# Swaps in a nanobody against a nitrile hydratase beta subunit domain

The target is a nitrile hydratase beta subunit domain-containing protein from Actinomycetes.

Target sequence, possibly one domain of the protein: MGDFRAGERVRVRAGDPAGHTRVPRYVRGQVGRIVESQGRWALADEVAAGVAEPRVEAVYTVAFAARDLWGEGDHEVTVDLWESYIERARRAEA

Starting nanobody, numbered sequentially rather than by an antibody scheme: QLQLVESGGGLVQAGGSMRLSCAASGSKKKDVMGWHRQAPGKQRELVAAIAEKVGFLDDSVKGRFTISRDNTKNTVYLQMNSLKVEDTAVYYCARFKNFESLRVYWGQGTQVTVSS

Folding the sequences together gives this model.
Amino acid sequence: MGDFRAGERVRVRAGDPAGHTRVPRYVRGQVGRIVESQGRWALADEVAAGVAEPRVEAVYTVAFAARDLWGEGDHEVTVDLWESYIERARRAEA
Amino acid sequence: QLQLVESGGGLVQAGGSMRLSCAASGSKKKDVMGWHRQAPGKQRELVAAIAEKVGFLDDSVKGRFTISRDNTKNTVYLQMNSLKVEDTAVYYCARFKNFESLRVYWGQGTQVTVSS
């Protein structure tokens, strides 16, 4: 899993992957749309801990409709998420 | 408004050295800062990253580049030695705010050109 493309629908995982900083709670379990890649980043917690070969993952900008997040609003909200926090949305979720 | 200002780029002969600087306003010690580069026709790739004091270097530049941070100036440095033509790229300073909001901020980029 990984190589997400712009426009793809993704779901934010409810749980945190090992070794990652938590995502904002208001996007957990929500479905969003990939906007763009922000490139690959070494995991901050592993770099700070001095891990010899920290994991490197893609980071994506994901857009969510405000109406989907809290029931109102015509705008989108974006969050930059590690690929480990997202998965392709299921057809039933679309 | 967070701002990242890169400096130090330019033209250098292969085998030479160059030091890039990135001054960040509003940056916190806990943020991860780093350098990415983008050569013509290629995707932007990670070069180096640094947390408060501990740095990471991509395998392609280990032994040739070093990354360091001066917290009193809120500045991150990329020292590049033994430069090769394939190091030619636009180098972007970046900051990943890894708490609460999860945001990547990019500088404007500085061109590094290594001539043979």
């Amino acid at each position: 899993m990984g190589d997400f493309r712009a426009g793809e629908r993704v779901r934010v995982r409810a749980g945190d992957p090992a070794g990652h900083t938590r995502v904002p709670r208001y996007v957990r379990g929500q479905v969003g749309r990939i906007v763009e890649s922000q490139g690959r980043w070494a995991l901050a917690d592993e770099v700070a801990a001095g891990v010899a070969e920290p994991r490197v993952e893609a980071v994506y900008t994901v857009a969510f409709a405000a109406r989907d997040l809290w029931g109102e609003g015509d705008h989108e909200v974006t969050v930059d998420l590690w690929e480990s926090y997202i998965e392709r949305a299921r057809r039933a979720e679309a | 408004q967070l701002q990242l200002v890169e400096s130090g780029g330019g033209l250098v002969q292969a085998g030479g050295s160059m030091r890039l600087s990135c001054a960040a306003s509003g940056s916190k010690k806990k943020d991860v800062m780093g350098w990415h580069r983008q050569a013509p026709g290629k995707q932007r790739e990670l070069v180096a990253a640094i947390a408060e004091k501990v740095g990471f270097l991509d395998d392609s530049v280990k032994g040739r580049f070093t990354i360091s941070r001066d917290n009193t100036k809120n500045t991150v440095y990329l020292q590049m030695n033994s430069l090769k033509v394939e190091d030619t790229a636009v180098y972007y300073c970046a900051r990943f705010k890894n708490f609460e909001s999860l945001r990547v901020y990019w500088g404007q980029g500085t061109q590094v050109t290594v001539s043979s």

All structures and outcomes here are computed predictions, not measurements.

1. Is the V54G variant predicted to outperform the starting nanobody at binding? Result: Yes, it outperforms, and it becomes the parent sequence. In the binder's CDR2, Val54 rests against target Val47 and Gly50, which glycine hardly reaches, while the binder's framework Leu46 gains contact with target Ala42. Removing the side chain may let the loop and its neighbours settle more comfortably.

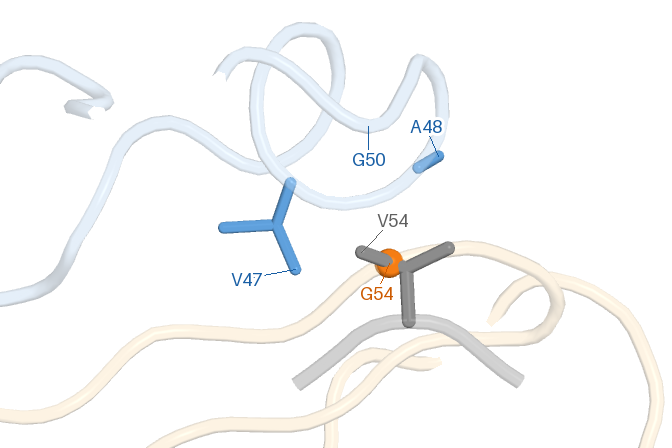
V54G beside target Val47, Ala48 and Gly50, with the old side chain in gray, the new one in orange and target residues in blue. Here and below, any dashes link polar atoms that lie close in one sampled model; the text follows the consensus of the predictions, so the two can differ.

2. Briefly: A51G and predicted binding? Result: No real effect, so the parent sequence stays. CDR2 gives up the packing of Ala51 against target Val47 and Ala48, but binder Gly54 and Lys53 gain backbone hydrogen bonds to those residues, and binder Val32 reaches target Val47. The gains and the loss may cancel.

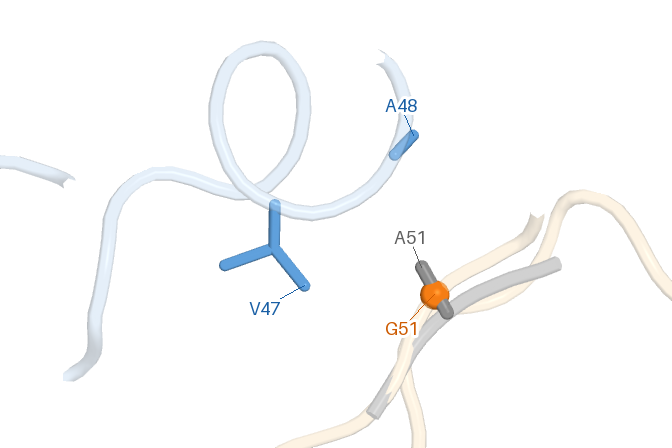
A51G beside target Val47 and Ala48.

3. Would K53V be expected to bind any differently from the parent sequence? Result: No, essentially no differently, and the swap is not kept. Lys53 in CDR2 only grazes target Val47 and Ala48, and valine grazes Ala48 alone. Although binder Val32 loses contact with target Trp41, position 53 itself seems to contribute little.

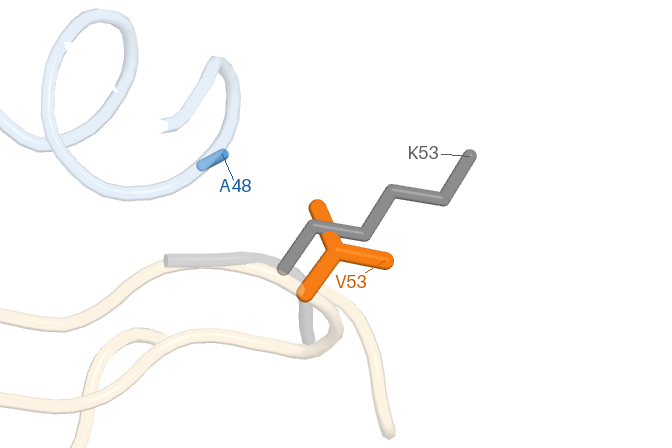
K53V beside target Ala48.

4. Does R103S leave predicted affinity intact? Result: No, it drops, and Arg103 stays. This CDR3 arginine packs against target Thr78 and hydrogen-bonds to both its side chain and its backbone, whereas serine merely brushes target Asp80. In the binder's framework, Trp106 gains target Trp41 and Leu46 loses target Val56. Serine is probably too short to replace the bonds to Thr78.

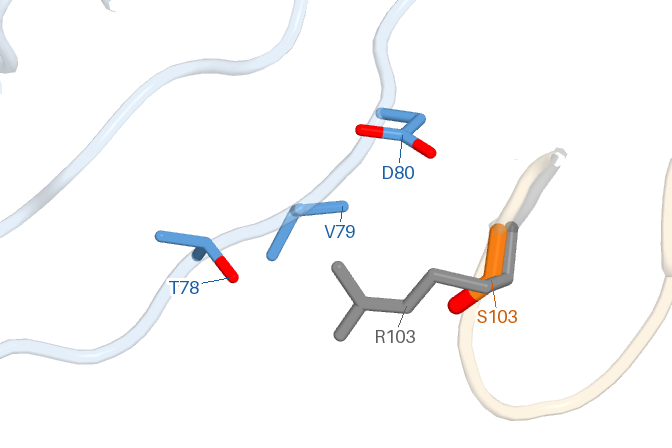
R103S beside target Thr78, Val79 and Asp80.

5. What verdict would you give F56L for binding the target? Result: Unfavourable; predicted binding goes down, and the swap is dropped. The ring of Phe56 in CDR2 lies against target Ala42, Pro54 and Val56, all of which leucine scarcely meets. Binder Leu46 also loses target Trp41 and Ala42, though binder Trp106 gains Trp41. This nonpolar patch appears to need the reach of an aromatic ring.

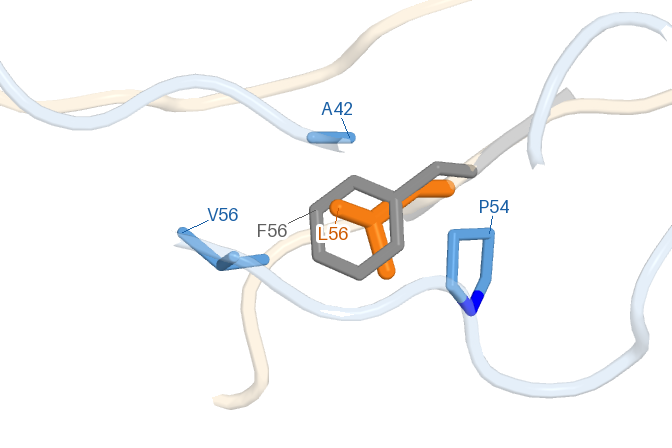
F56L beside target Ala42, Pro54 and Val56.

6. Is the V32L/V104Q variant predicted to outperform the parent sequence at binding? Result: No, it underperforms, and the pair is set aside. In the parent sequence, CDR1 Val32 contacts target Trp41 and Ala44, while CDR3 Val104 lies against target Gln38 and Trp41 and bonds through its backbone to target Asp80. The variant cannot be placed reliably on the target, so its contacts offer no explanation, and this result alone singles out neither swap.

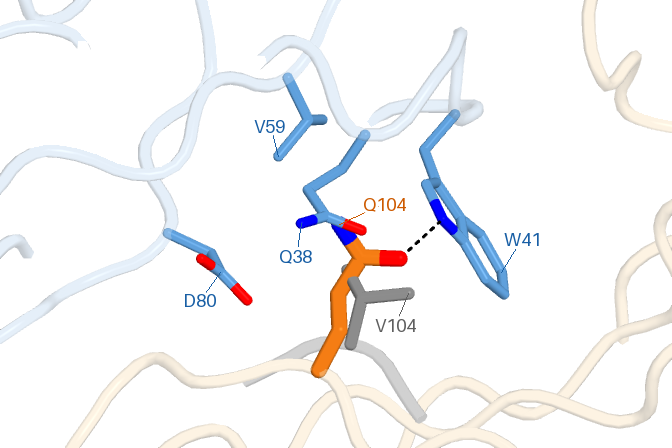
V104Q beside target Gln38, Trp41, Val59 and Asp80.

7. Briefly: N98W and predicted binding? Result: Essentially no effect, and the parent sequence stands. Asn98 in CDR3 contacts target Thr21 and Ala44. Tryptophan spreads across target Arg22, Ala44, Asp45 and Ala48, while binder Val32 loses target Trp41. The wider footprint may bring little because it partly covers charged residues and costs packing elsewhere.

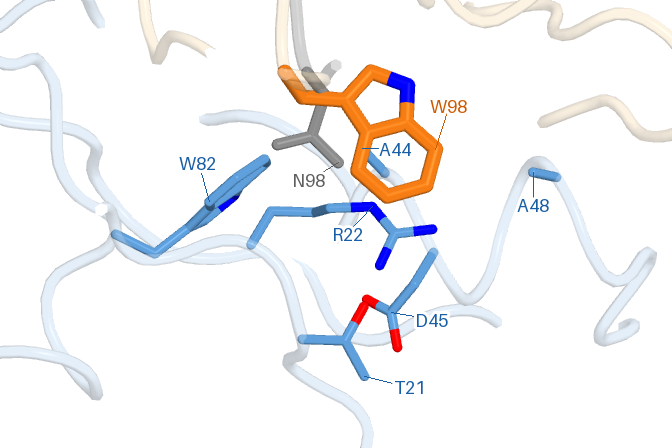
N98W beside target Thr21, Arg22, Ala44, Asp45, Ala48 and Trp82.

8. Would V32L/F56Y be expected to bind any differently from the parent sequence? Result: Yes, more strongly, and both swaps join V54G in the parent sequence. In CDR1, Leu32 keeps valine's contacts with target Trp41 and Ala44 and adds Val47. In CDR2, Tyr56 covers target Ala42, Pro54 and Val56 as phenylalanine does. Fuller nonpolar packing with the ring preserved is a plausible reason, but neither swap can be credited alone. Since Leu32 is tolerated here, V104Q becomes the likelier cause of the loss in variant 6.

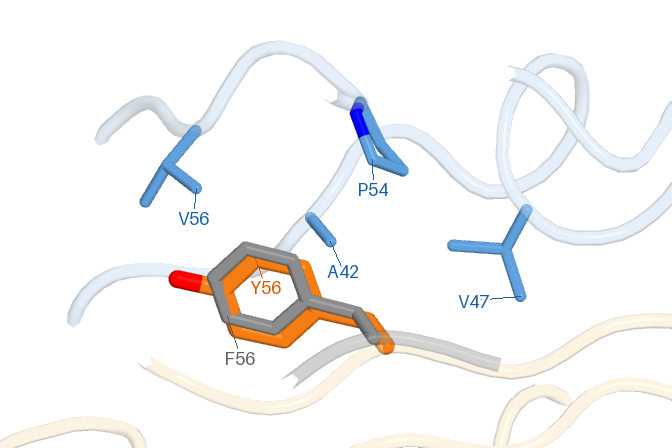
F56Y beside target Ala42, Val47, Pro54 and Val56.

9. Does G55T leave predicted affinity intact? Result: Yes, it is about the same, and the swap is not carried forward. Gly55 in CDR2 makes only glancing contact with target Val47, and threonine adds an equally faint one with target Pro54. There seems to be room for a small side chain but little for it to grip.

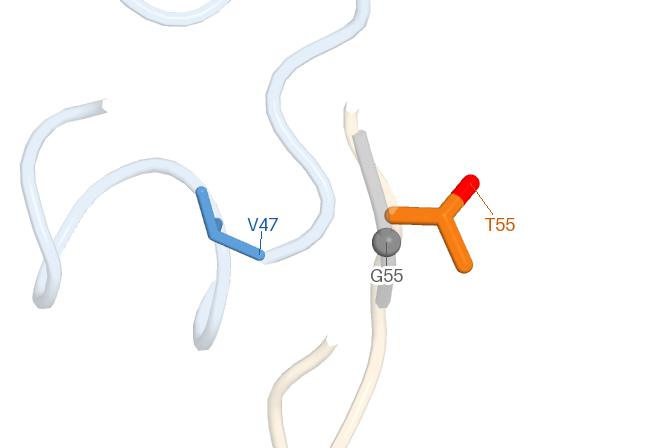
G55T beside target Val47.

10. What verdict would you give F96K for binding the target? Result: Unfavourable; modelled binding goes down, and Phe96 stays. This CDR3 ring sits among target Trp41, Val59 and Trp82. Lysine reaches the same residues and hydrogen-bonds to the backbone of target Asp80, but binder Leu102 loses its own backbone bond there. Placing a charge in such nonpolar surroundings probably costs more than the new bond returns.

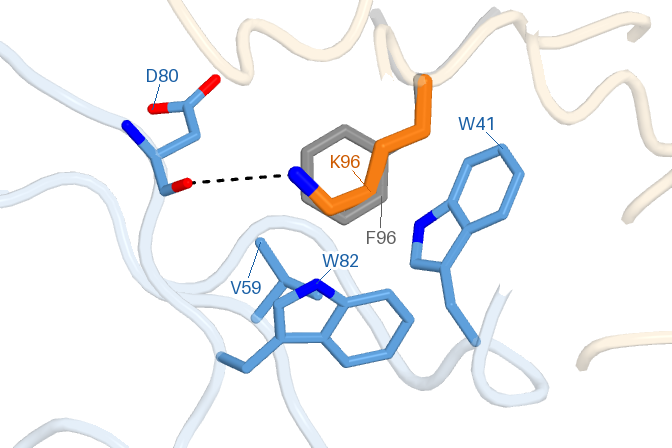
F96K beside target Trp41, Val59, Asp80 and Trp82.

11. Is the F96Y variant predicted to outperform the parent sequence at binding? Result: No, it underperforms and is discarded. Tyrosine keeps phenylalanine's contacts with target Val59 and Trp82 and adds hydrogen bonds to Trp82 and the Asp80 backbone, but it no longer packs against target Trp41. Accommodating the hydroxyl may draw the ring away from a more valuable contact.

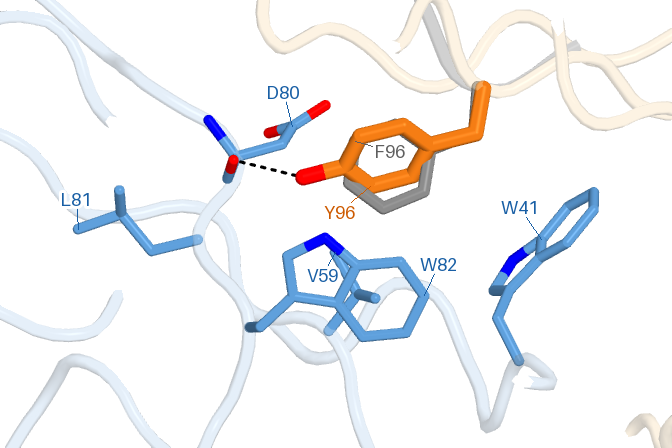
F96Y beside target Trp41, Val59, Asp80, Leu81 and Trp82.

12. Briefly: N98L and predicted binding? Result: It improves greatly, and the swap enters the parent sequence. In the current parent, CDR3 Asn98 only skims target Ala44, whereas leucine packs against both Ala44 and Trp82. It likely extends the nonpolar cluster around binder Phe96. Tryptophan at this position does not pack against target Trp82, which suggests that fit matters more than bulk.

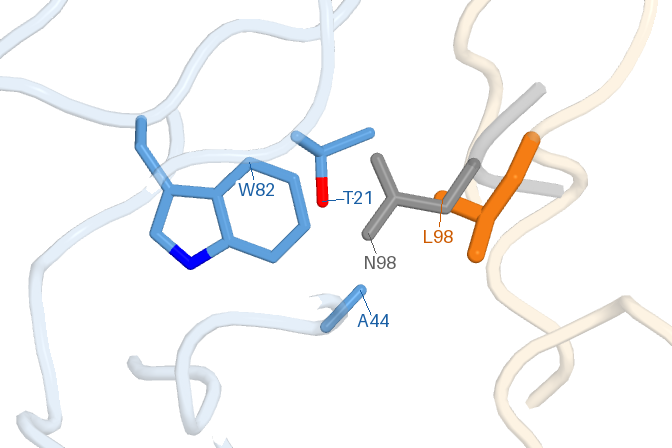
N98L beside target Thr21, Ala44 and Trp82.

13. Would L102K be expected to bind any differently from the parent sequence? Result: Yes, more weakly, so Leu102 remains. This CDR3 leucine contacts target Pro24 and Val79 and pairs backbone to backbone with target Asp80. Lysine retains the Pro24 and Asp80 contacts and bonds to the backbone of target Arg22, but gives up Val79, and binder Arg103 loses its bond to the backbone of target Thr78. A nonpolar side chain seems to seat this stretch better along the target strand.

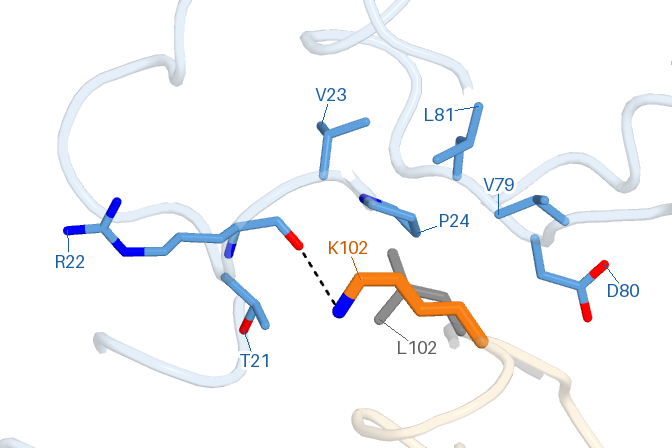
L102K beside target Arg22, Pro24, Val79, Asp80 and their neighbours.

14. Does K53G/F96R leave predicted affinity intact? Result: No, it drops sharply, and neither swap is kept. The pair removes a CDR2 lysine that hardly meets target Val47 and Ala48, along with the CDR3 ring lodged against target Trp41, Val59, Asp80 and Trp82. No dependable bound arrangement emerges. Earlier swaps cast suspicion on F96R, but this variant cannot separate the two.

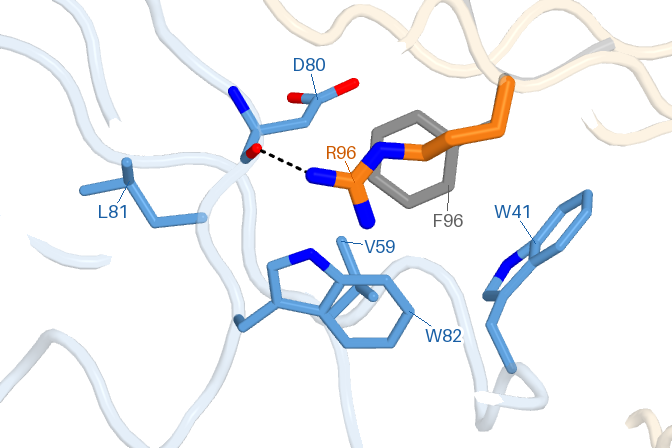
F96R, from K53G/F96R, beside target Trp41, Val59, Asp80, Leu81 and Trp82.

15. What verdict would you give F96R alone for binding the target? Result: Very unfavourable; predicted binding falls steeply even without K53G, and the parent sequence stays. Like lysine, arginine contacts target Trp41, Val59 and Trp82 and bonds to the Asp80 backbone. Binder Leu102 and Arg103 lose their bonds to the backbones of target Asp80 and Thr78. Binder Ser101 gains a backbone bond to Asp80, and binder Asp59 no longer sits near the like-charged target Glu53, but these do not compensate. A buried charge and a disturbed CDR3 are the likely costs.

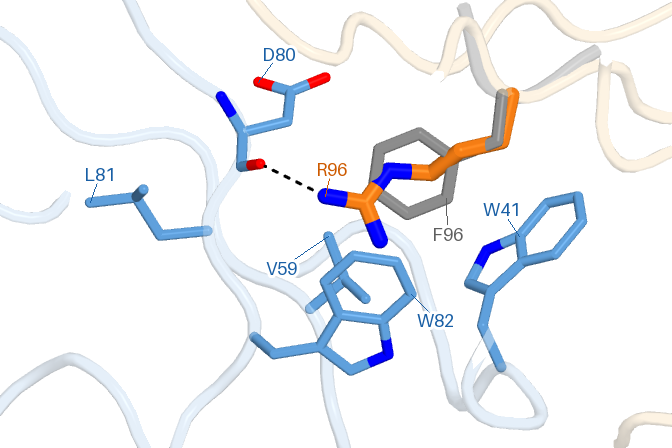
F96R beside target Trp41, Val59, Asp80, Leu81 and Trp82.

16. Is the G34F variant predicted to outperform the parent sequence at binding? Result: No, it underperforms by a wide margin, and Gly34 stays. This CDR1 glycine has only slight contact with target Trp41, and phenylalanine packs directly against it. Binder Leu32, Tyr56 and Phe96 then lose target Trp41, Ala42 and Val59 respectively, while binder Leu32, Leu102 and Trp106 gain target Ala48, Val23 and Trp41. The ring probably crowds the space that receives Trp41 and shifts the surrounding interface.

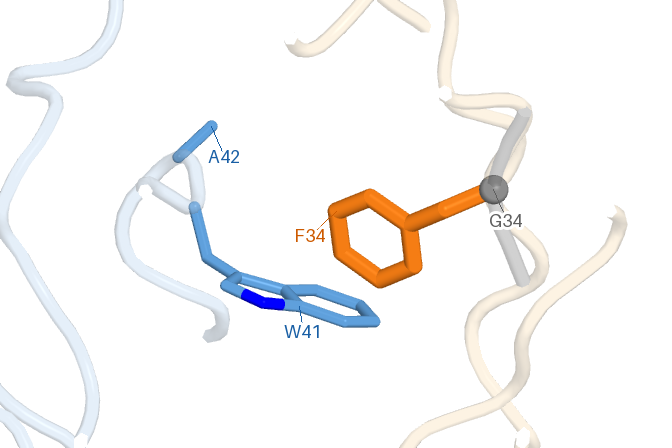
G34F beside target Trp41 and Ala42.

The best design overall is variant 12, which carries V32L/V54G/F56Y/N98L. It is predicted to bind far better than the starting nanobody, and its interface is modelled with confidence.

Final sequence: QLQLVESGGGLVQAGGSMRLSCAASGSKKKDLMGWHRQAPGKQRELVAAIAEKGGYLDDSVKGRFTISRDNTKNTVYLQMNSLKVEDTAVYYCARFKLFESLRVYWGQGTQVTVSS

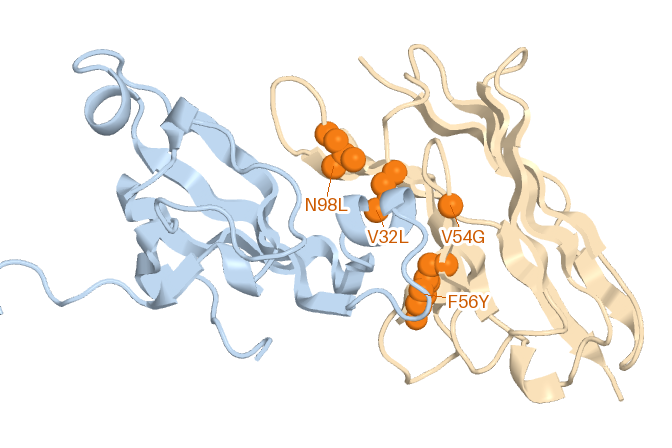
The whole final complex, with the target in pale blue, the binder in pale orange and the side chains that differ from the start as orange spheres.

Against this target, the predictions favour a close nonpolar fit around target Trp41, Ala44, Val59 and Trp82. On the binder, that means phenylalanine at 96, leucine at 98 and glycine leaving room at 34. In CDR2 they favour glycine at 54 and an aromatic ring at 56, with Tyr56 and CDR1 Leu32 supported as a gain only together. Along the target strand from Thr78 to Asp80, they favour the binder's nonpolar Leu102, its long, hydrogen-bonding Arg103 and, less certainly, Val104. The single swaps at binder positions 51, 53 and 55 make little difference. The predictions argue against charge or a hydroxyl at 96, bulk at 34, lysine at 102 and smaller side chains at 56 or 103, and none of the swaps that add a hydrogen bond improves predicted binding.